# Designing a minibinder for a Haladaptatus SprT-like protein

The target is an SprT-like domain-containing protein from Haladaptatus, or possibly one domain of it.

Target sequence: MSRQTTLSDSAQRTLSECAETTERDDTPTTKRGLLDRAQQHAVDVATEYFPDLPFEAIEWEVSHRRQRSAGATKYDPATGEITISLAWDAFEQHGWEQFSSTVRHELIHAWQYHEFGEADHGRTFKRWTDALDTTQHCERFTSPNWWVICEECSGKIARYRRSKVVKQPESYSCGDCGGSLRVEEATE

The site runs from the target's Gln39 to Trp60, through a helix, a loop, a short helical turn and the start of a strand, mixing hydrophobic and acidic side chains. The binder is a helical protein of 65 residues.

Starting binder: QKFLDKDLSKPVRMALNQILSAIKYAKKNKKRSEMAIEIAIYVYGKMSEEDRKIFLEEVKEDFLQ

A model of the two together, with the target as the first chain:
Amino acid sequence: MSRQTTLSDSAQRTLSECAETTERDDTPTTKRGLLDRAQQHAVDVATEYFPDLPFEAIEWEVSHRRQRSAGATKYDPATGEITISLAWDAFEQHGWEQFSSTVRHELIHAWQYHEFGEADHGRTFKRWTDALDTTQHCERFTSPNWWVICEECSGKIARYRRSKVVKQPESYSCGDCGGSLRVEEATE
Amino acid sequence: QKFLDKDLSKPVRMALNQILSAIKYAKKNKKRSEMAIEIAIYVYGKMSEEDRKIFLEEVKEDFLQ
Repeated sequence: MSRQTTLSDSAQRTLSECAETTERDDTPTTKRGLLDRAQQHAVDVATEYFPDLPFEAIEWEVSHRRQRSAGATKYDPATGEITISLAWDAFEQHGWEQFSSTVRHELIHAWQYHEFGEADHGRTFKRWTDALDTTQHCERFTSPNWWVICEECSGKIARYRRSKVVKQPESYSCGDCGGSLRVEEATE
Repeated sequence: QKFLDKDLSKPVRMALNQILSAIKYAKKNKKRSEMAIEIAIYVYGKMSEEDRKIFLEEVKEDFLQ
């Protein structure tokens, strides 16, 4: 008990210093920010709807690799470990409002793995879709081949073909702020 | 399971479970431990004043020396 219940000095100080936490509805701009926002959203959902799900045992990651879905829930039957993997490029393309549905979708799968050791889109999934404002169809996603990036506001637009703006970004400007554009090839 | 016998609200129980996880991983996986603390702080910030008091008393009683 005592060895397992003693917090580190850093954790104790962090809890003591949380006298003010400012919550804002900011769109994440980094992979770490996406992880934080997604976990905040998911913990709110799990607290209300999945009180027996051991939320603290779920691993969270943002995928760097190209993948066909906006998110995935992985399950290791040998250990019982559950991992929710979120596609950064899908978030960038879809935005937080749309992407939050993916977070809720994957959380239902985490619940299914915890309860049944397996997951699908059958009856046990569908009982949650109305309550959690999500769908049984995992968001399909194709990783872009290029990113068009504003030098001023850092806004990004995905491109799948080598279009005019990809070929000649200097001939265009950011639609939001008027800033200069640059192009990056999308990589893993 | 540690807090199942106590009459705790859903958010208090969630936050306490995050603290347990933070302790479990403090030496095994520092990043996971820090994430658990951040989630506990987030849940704490949304608690009612009554739930915050209950949470802090439980932390002092169960986790602090």

All structures and outcomes here come from computation, not experiment.

## Helix faces and the binder's tail

Problem: What does Tyr42→Ser, in the binder's second helix, do?

Solution: The design is far less likely to bind, by the model. Tyr42 lies against the target's Glu23, Gln40, Val43 and Asp44, hydrogen-bonding to Asp44. With serine, no reliable complex emerges. It keeps a hydroxyl but probably lacks the ring's surface and reach.

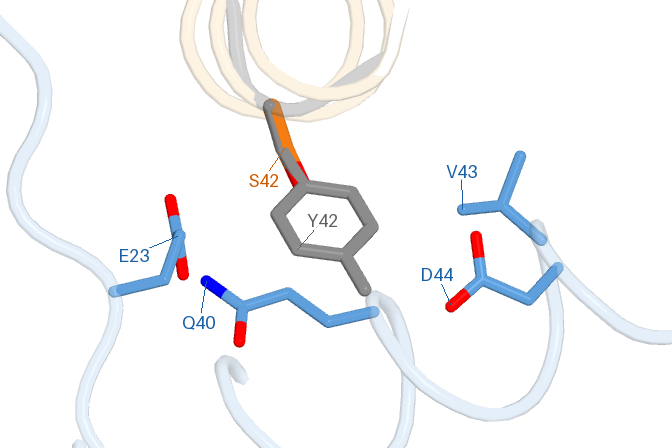
Tyr42→Ser overlaid on the earlier pose near Glu23, Gln40, Val43 and Asp44, with the old side chain gray, the new orange and target residues blue. Throughout, dashed lines are the polar contacts of just the one model drawn; some don't hold up in repeat predictions, and the text doesn't count them.

Problem: How does Gln65→Thr fare at the binder's tip?

Solution: Predicted binding is about the same. Glutamine only grazes the target's Thr6 and threonine makes no lasting contact, so little seems at stake.

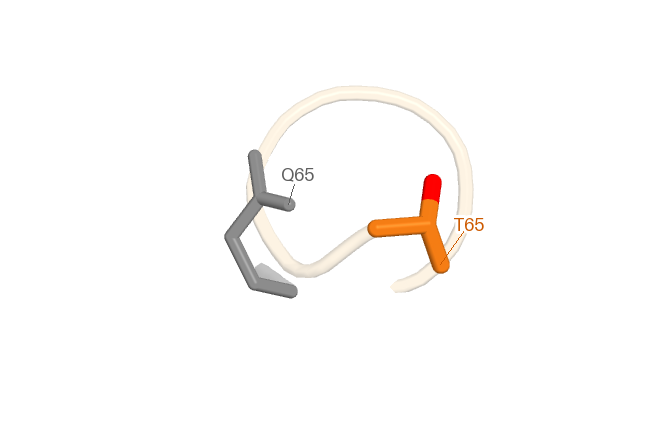
Gln65→Thr, with no target residue near enough to draw.

Problem: What follows from Ile19→Leu in the first helix?

Solution: By the model, binding becomes far less likely. Ile19 rests against the target's Leu7, whereas the leucine design cannot be placed with confidence. Both residues are hydrophobic, so branching may matter, though this one contact hardly explains such a loss.

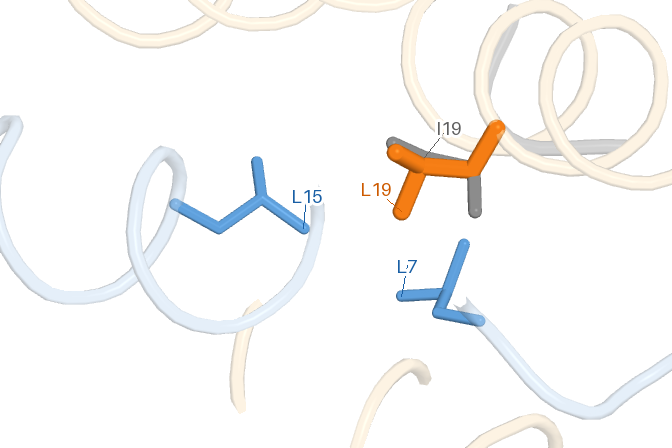
Ile19→Leu overlaid on the earlier pose near the target's Leu7 and Leu15.

Problem: How does the binder take Ile23→Lys/Arg32→Gln/Ile39→Asn/Asp62→Arg?

Solution: It is much less likely to bind, by the model, and its placement is uncertain. In the current lead, Ile23 touches the target's Thr5, and Ile39 meets the target's Gln39 and Val43. Arg32 forms a salt bridge with Glu59 and hydrogen-bonds to the backbone of Glu56 and Ala57; Asp62 has no regular partner. Losing hydrophobic surface or the charge pair could hurt, but the effects cannot be separated.

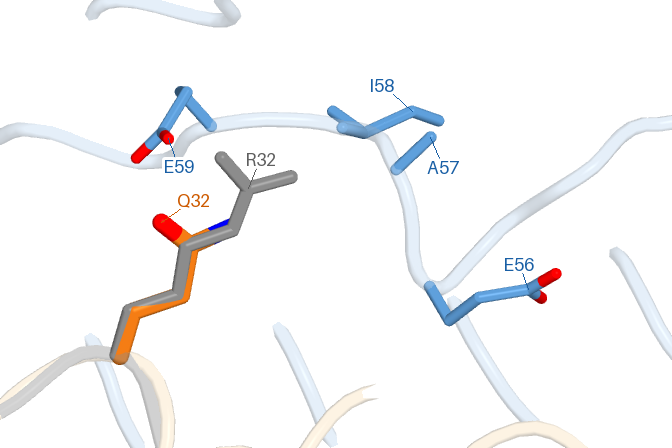
Arg32→Gln overlaid on the earlier pose near the target's Glu56, Ala57, Ile58 and Glu59.

Problem: What comes of Ile19→Lys/Ile37→Glu/Glu38→Lys/Phe63→Leu, spread over three helices?

Solution: The modelled chance of binding falls sharply, leaving no dependable pose. Before the change, Ile19 touches the target's Leu7, Phe63 brushes Thr5 to Leu7, and Ile37 stays off the interface. Glu38 pairs with the target's own Arg32, though it also lies near Asp36. Reversing that charge or charging two hydrophobic positions may be responsible.

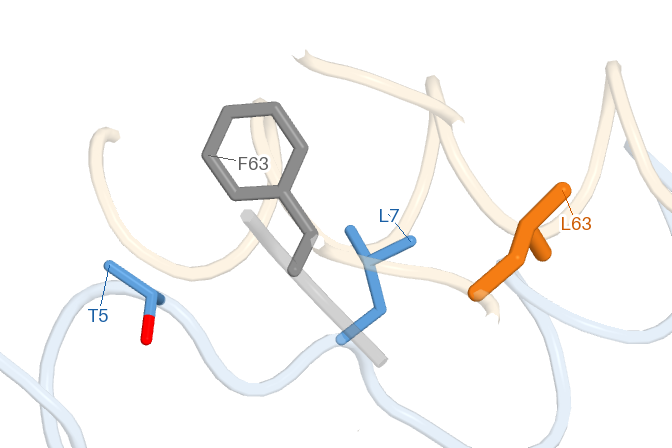
Phe63→Leu overlaid on the earlier pose near the target's Thr5 and Leu7.

## The acidic turn and neighboring loop

Problem: What happens with Lys10→Val/Arg32→Gln/Val43→Leu/Gln65→Tyr?

Solution: This design is far less likely to bind, by the model. Val10 touches the target's Thr47 and Pro51 but loses lysine's hydrogen bond to the Glu48 backbone. Gln32 merely skims Ile58 and Glu59, giving up arginine's salt bridge and backbone bonds. Leu43 still meets the target's Val43, which the binder's Met14 no longer does, and Tyr65 finds no partner. The lost polar bonds are a plausible, unisolated cause.

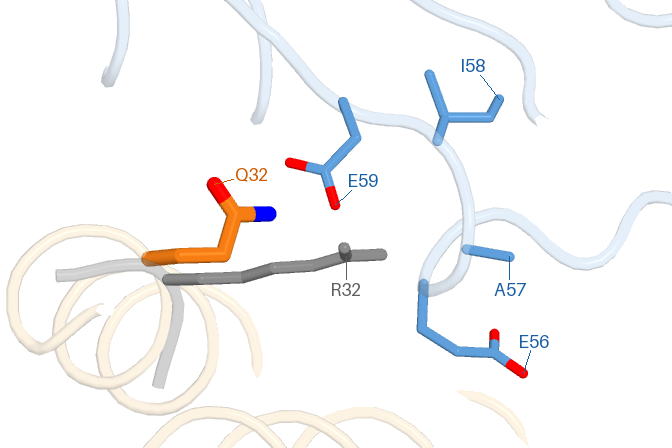
Arg32→Gln beside the target's Glu56, Ala57, Ile58 and Glu59.

Problem: What is the effect of Met35→Arg in the second helix?

Solution: The design is more likely to bind, by the model, and becomes the current lead. Methionine only brushes the target's Asp36 and Gln39. Arginine lies along Glu56, hydrogen-bonds to its backbone and forms a salt bridge with Glu59, so a long positive side chain appears to suit this acidic patch. The pose also shifts: the binder's Lys10 gains a salt bridge with Glu48 and Gln18 a hydrogen bond to Glu56, while some packing, including on the target's Val43 and Thr47, is lost.

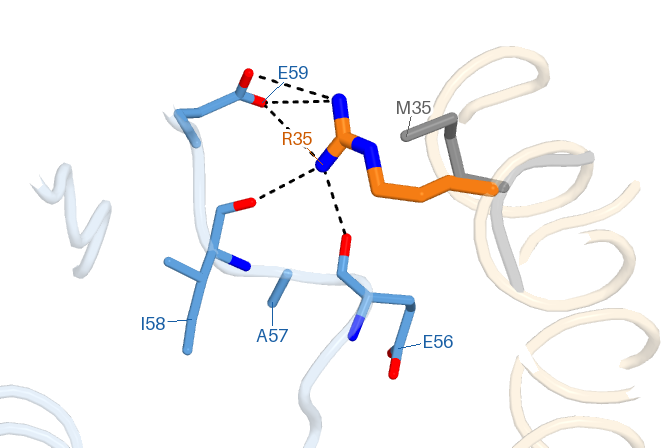
Met35→Arg in the new pose beside the target's Glu56, Ala57, Ile58 and Glu59.

Problem: With Arg35 in place, what does Lys10→His do in the first helix?

Solution: By the model, binding is more likely, and this becomes the current lead. Histidine gives up the salt bridge with the target's Glu48, keeps the bond to its backbone and settles against Pro51. The binder's Arg13 gains a salt bridge with Asp52. A compact ring may fit this loop better than a flexible chain.

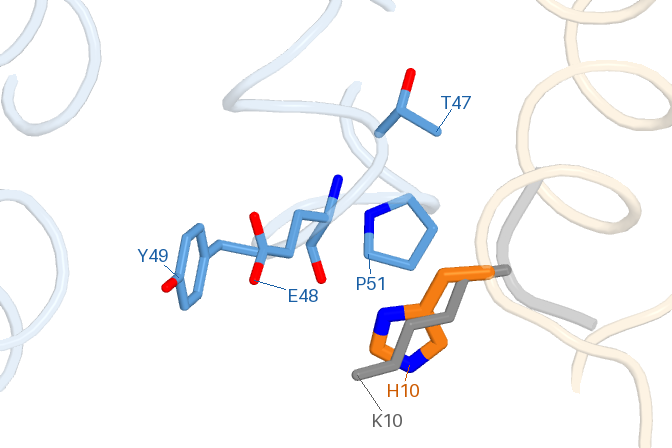
Lys10→His beside the target's Thr47, Glu48, Tyr49 and Pro51.

Problem: What results from Arg32→Ile/Ala36→Tyr/Tyr42→Phe/Arg52→Glu?

Solution: The design is far less likely to bind, by the model, with no convincing placement. In the current lead, Arg32 pairs with the target's Glu56, Ala36 sits against that same residue, Tyr42 hydrogen-bonds to Asp44, and Arg52 has no stable contact. The substitutions remove a charge pair and a hydroxyl and may crowd Glu56, but none can be blamed individually.

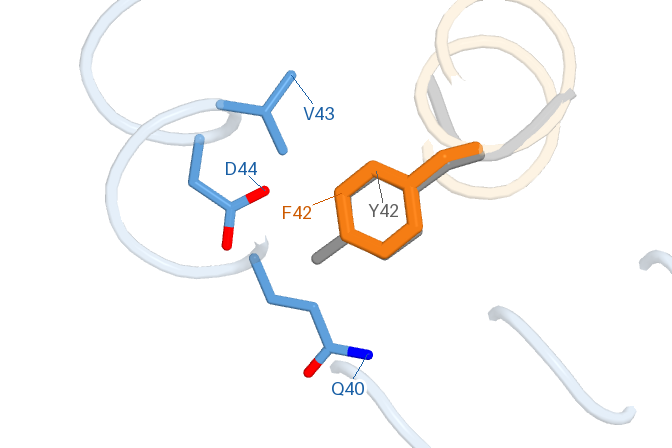
Tyr42→Phe overlaid on the earlier pose near the target's Gln40, Val43 and Asp44.

## The hydrophobic patch and its surroundings

Problem: How does Met14→Phe fare in the first helix?

Solution: The design is about as likely to bind, by the model. Phenylalanine keeps methionine's contacts with the target's Ala46, Thr47 and Pro51 and adds Phe55. The ring apparently fits, but more contact brings no clear gain.

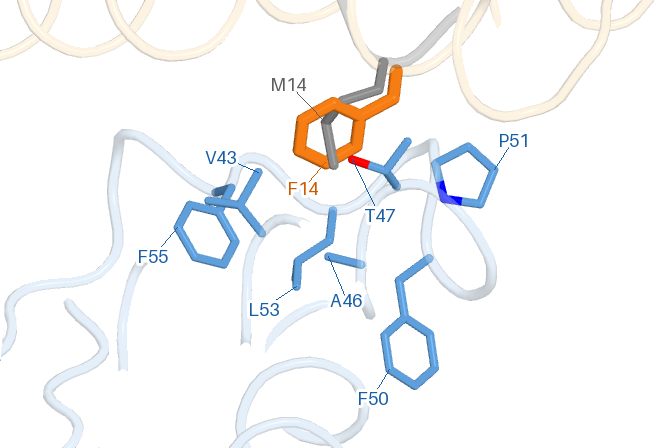
Met14→Phe among the target's Val43, Ala46, Thr47, Pro51 and Phe55.

Problem: What about Ile23→Val, further along that helix?

Solution: The prediction is essentially unchanged. Neither side chain holds a contact with the target in this pose, which probably makes the trimming harmless.

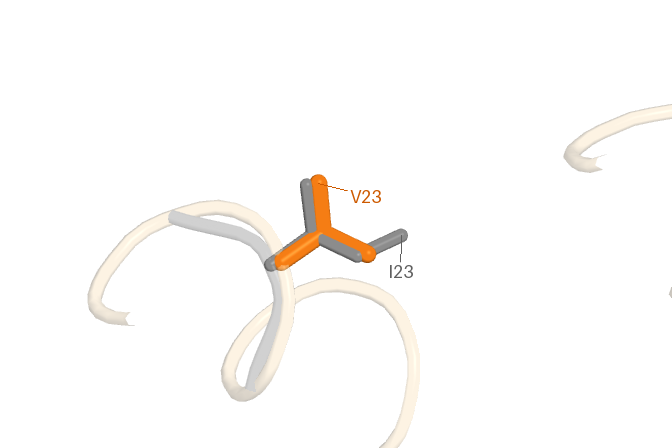
Ile23→Val, with no target residue within drawing range.

Problem: What does Met47→Val do in the loop after the second helix?

Solution: Binding is less likely, by the model. Neither residue engages the target, and the binder's Met14 even gains a contact with Phe55, so the contacts do not explain the decline.

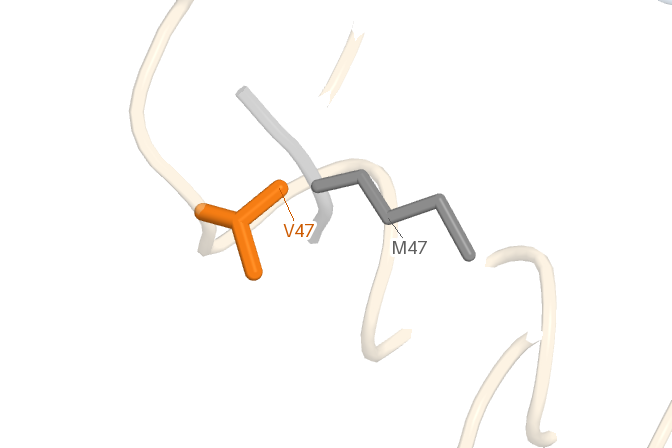
Met47→Val, with no target residue close enough to show.

Problem: How does the second helix respond to Lys46→Arg?

Solution: The design is much less likely to bind, by the model. Lys46 forms a salt bridge with the target's Asp44, but the arginine version has no trustworthy pose. Since the charge is retained, the bulkier end group may be the obstacle.

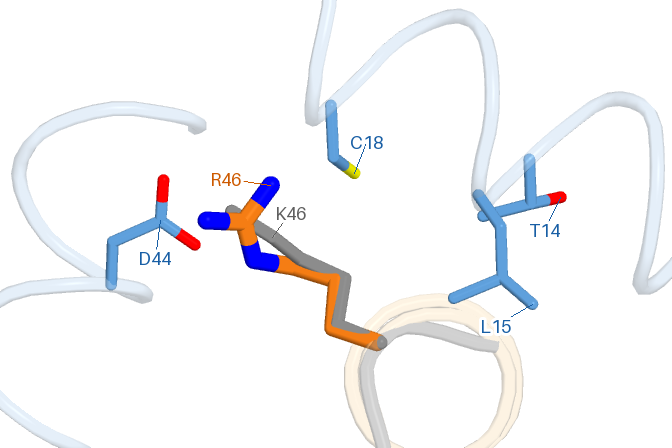
Lys46→Arg overlaid on the earlier pose near the target's Thr14, Leu15, Cys18 and Asp44.

Problem: What happens when Leu4→Lys/Met14→Phe/Ile23→Val/Asp62→Asn are combined?

Solution: The design is more likely to bind, by the model, and becomes the current lead. Phe14 adds the target's Val43 and Phe55 to methionine's contacts, and the binder's Arg35 moves its backbone bond from Glu56 to Ile58. Leu4 only grazes Asp52, while Lys4, Val23 and Asn62 make no persistent contact. Phe14 and Val23 each change little alone, so no single substitution earns the credit.

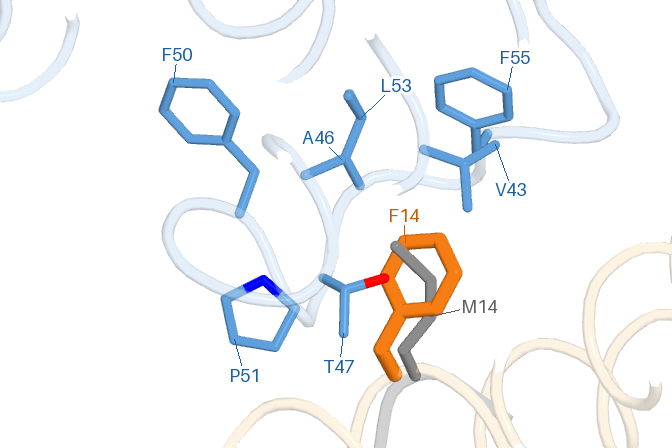
Met14→Phe in the combined design, among the target's Val43, Ala46, Thr47, Pro51 and Phe55.

Problem: What follows from Phe14→Tyr at the same position?

Solution: By the model, binding is far less likely, and the pose becomes unreliable. Phe14 nestles among the target's Val43, Ala46, Thr47, Pro51 and Phe55. This largely nonpolar patch accepts methionine and phenylalanine but may offer neither room nor a partner for a hydroxyl.

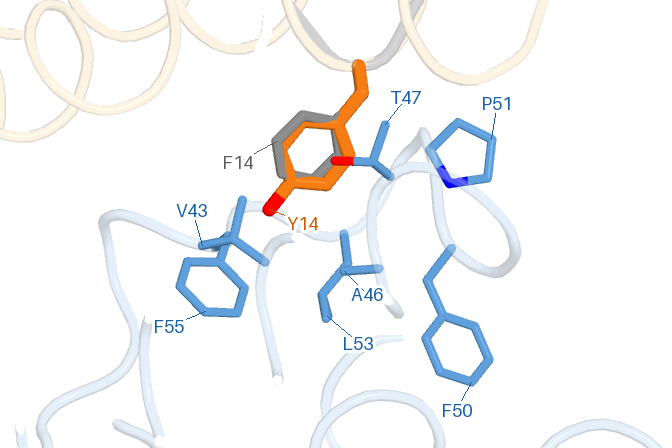
Phe14→Tyr overlaid on the earlier pose among the target's Val43, Ala46, Thr47, Pro51 and Phe55.

## The whole interface

The best design carries Leu4→Lys/Lys10→His/Met14→Phe/Ile23→Val/Met35→Arg/Asp62→Asn. Its interface is confidently predicted, and it is far more likely to bind than the starting design, by the model.

Final binder: QKFKDKDLSHPVRFALNQILSAVKYAKKNKKRSERAIEIAIYVYGKMSEEDRKIFLEEVKENFLQ

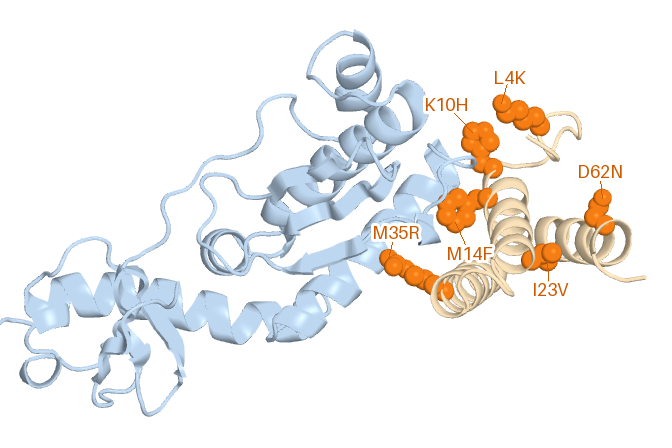
The final complex, with the target pale blue, the binder pale orange and side chains that differ from the start as orange spheres.

The predictions favor a hydrophobic center ringed by polar bonds. Binder position 14 suits phenylalanine or methionine against the target's nonpolar patch, with Ile39 packing on Phe55 nearby. Arginine at 35 reaches the target's Glu59, and histidine at 10 meets Pro51 and the Glu48 backbone. The binder's Tyr42 and Lys46 hold Asp44. Its Arg13 and Asn17 engage Asp52, and its Gln18, Ser21 and Arg32 engage Glu56, although these five are never tested singly.

The predictions disfavor a tyrosine hydroxyl at binder position 14, serine at 42, and combinations that remove Arg32. They also argue against assuming that similar residues are interchangeable: Ile19→Leu, Lys46→Arg and Met47→Val all make modelled binding less likely.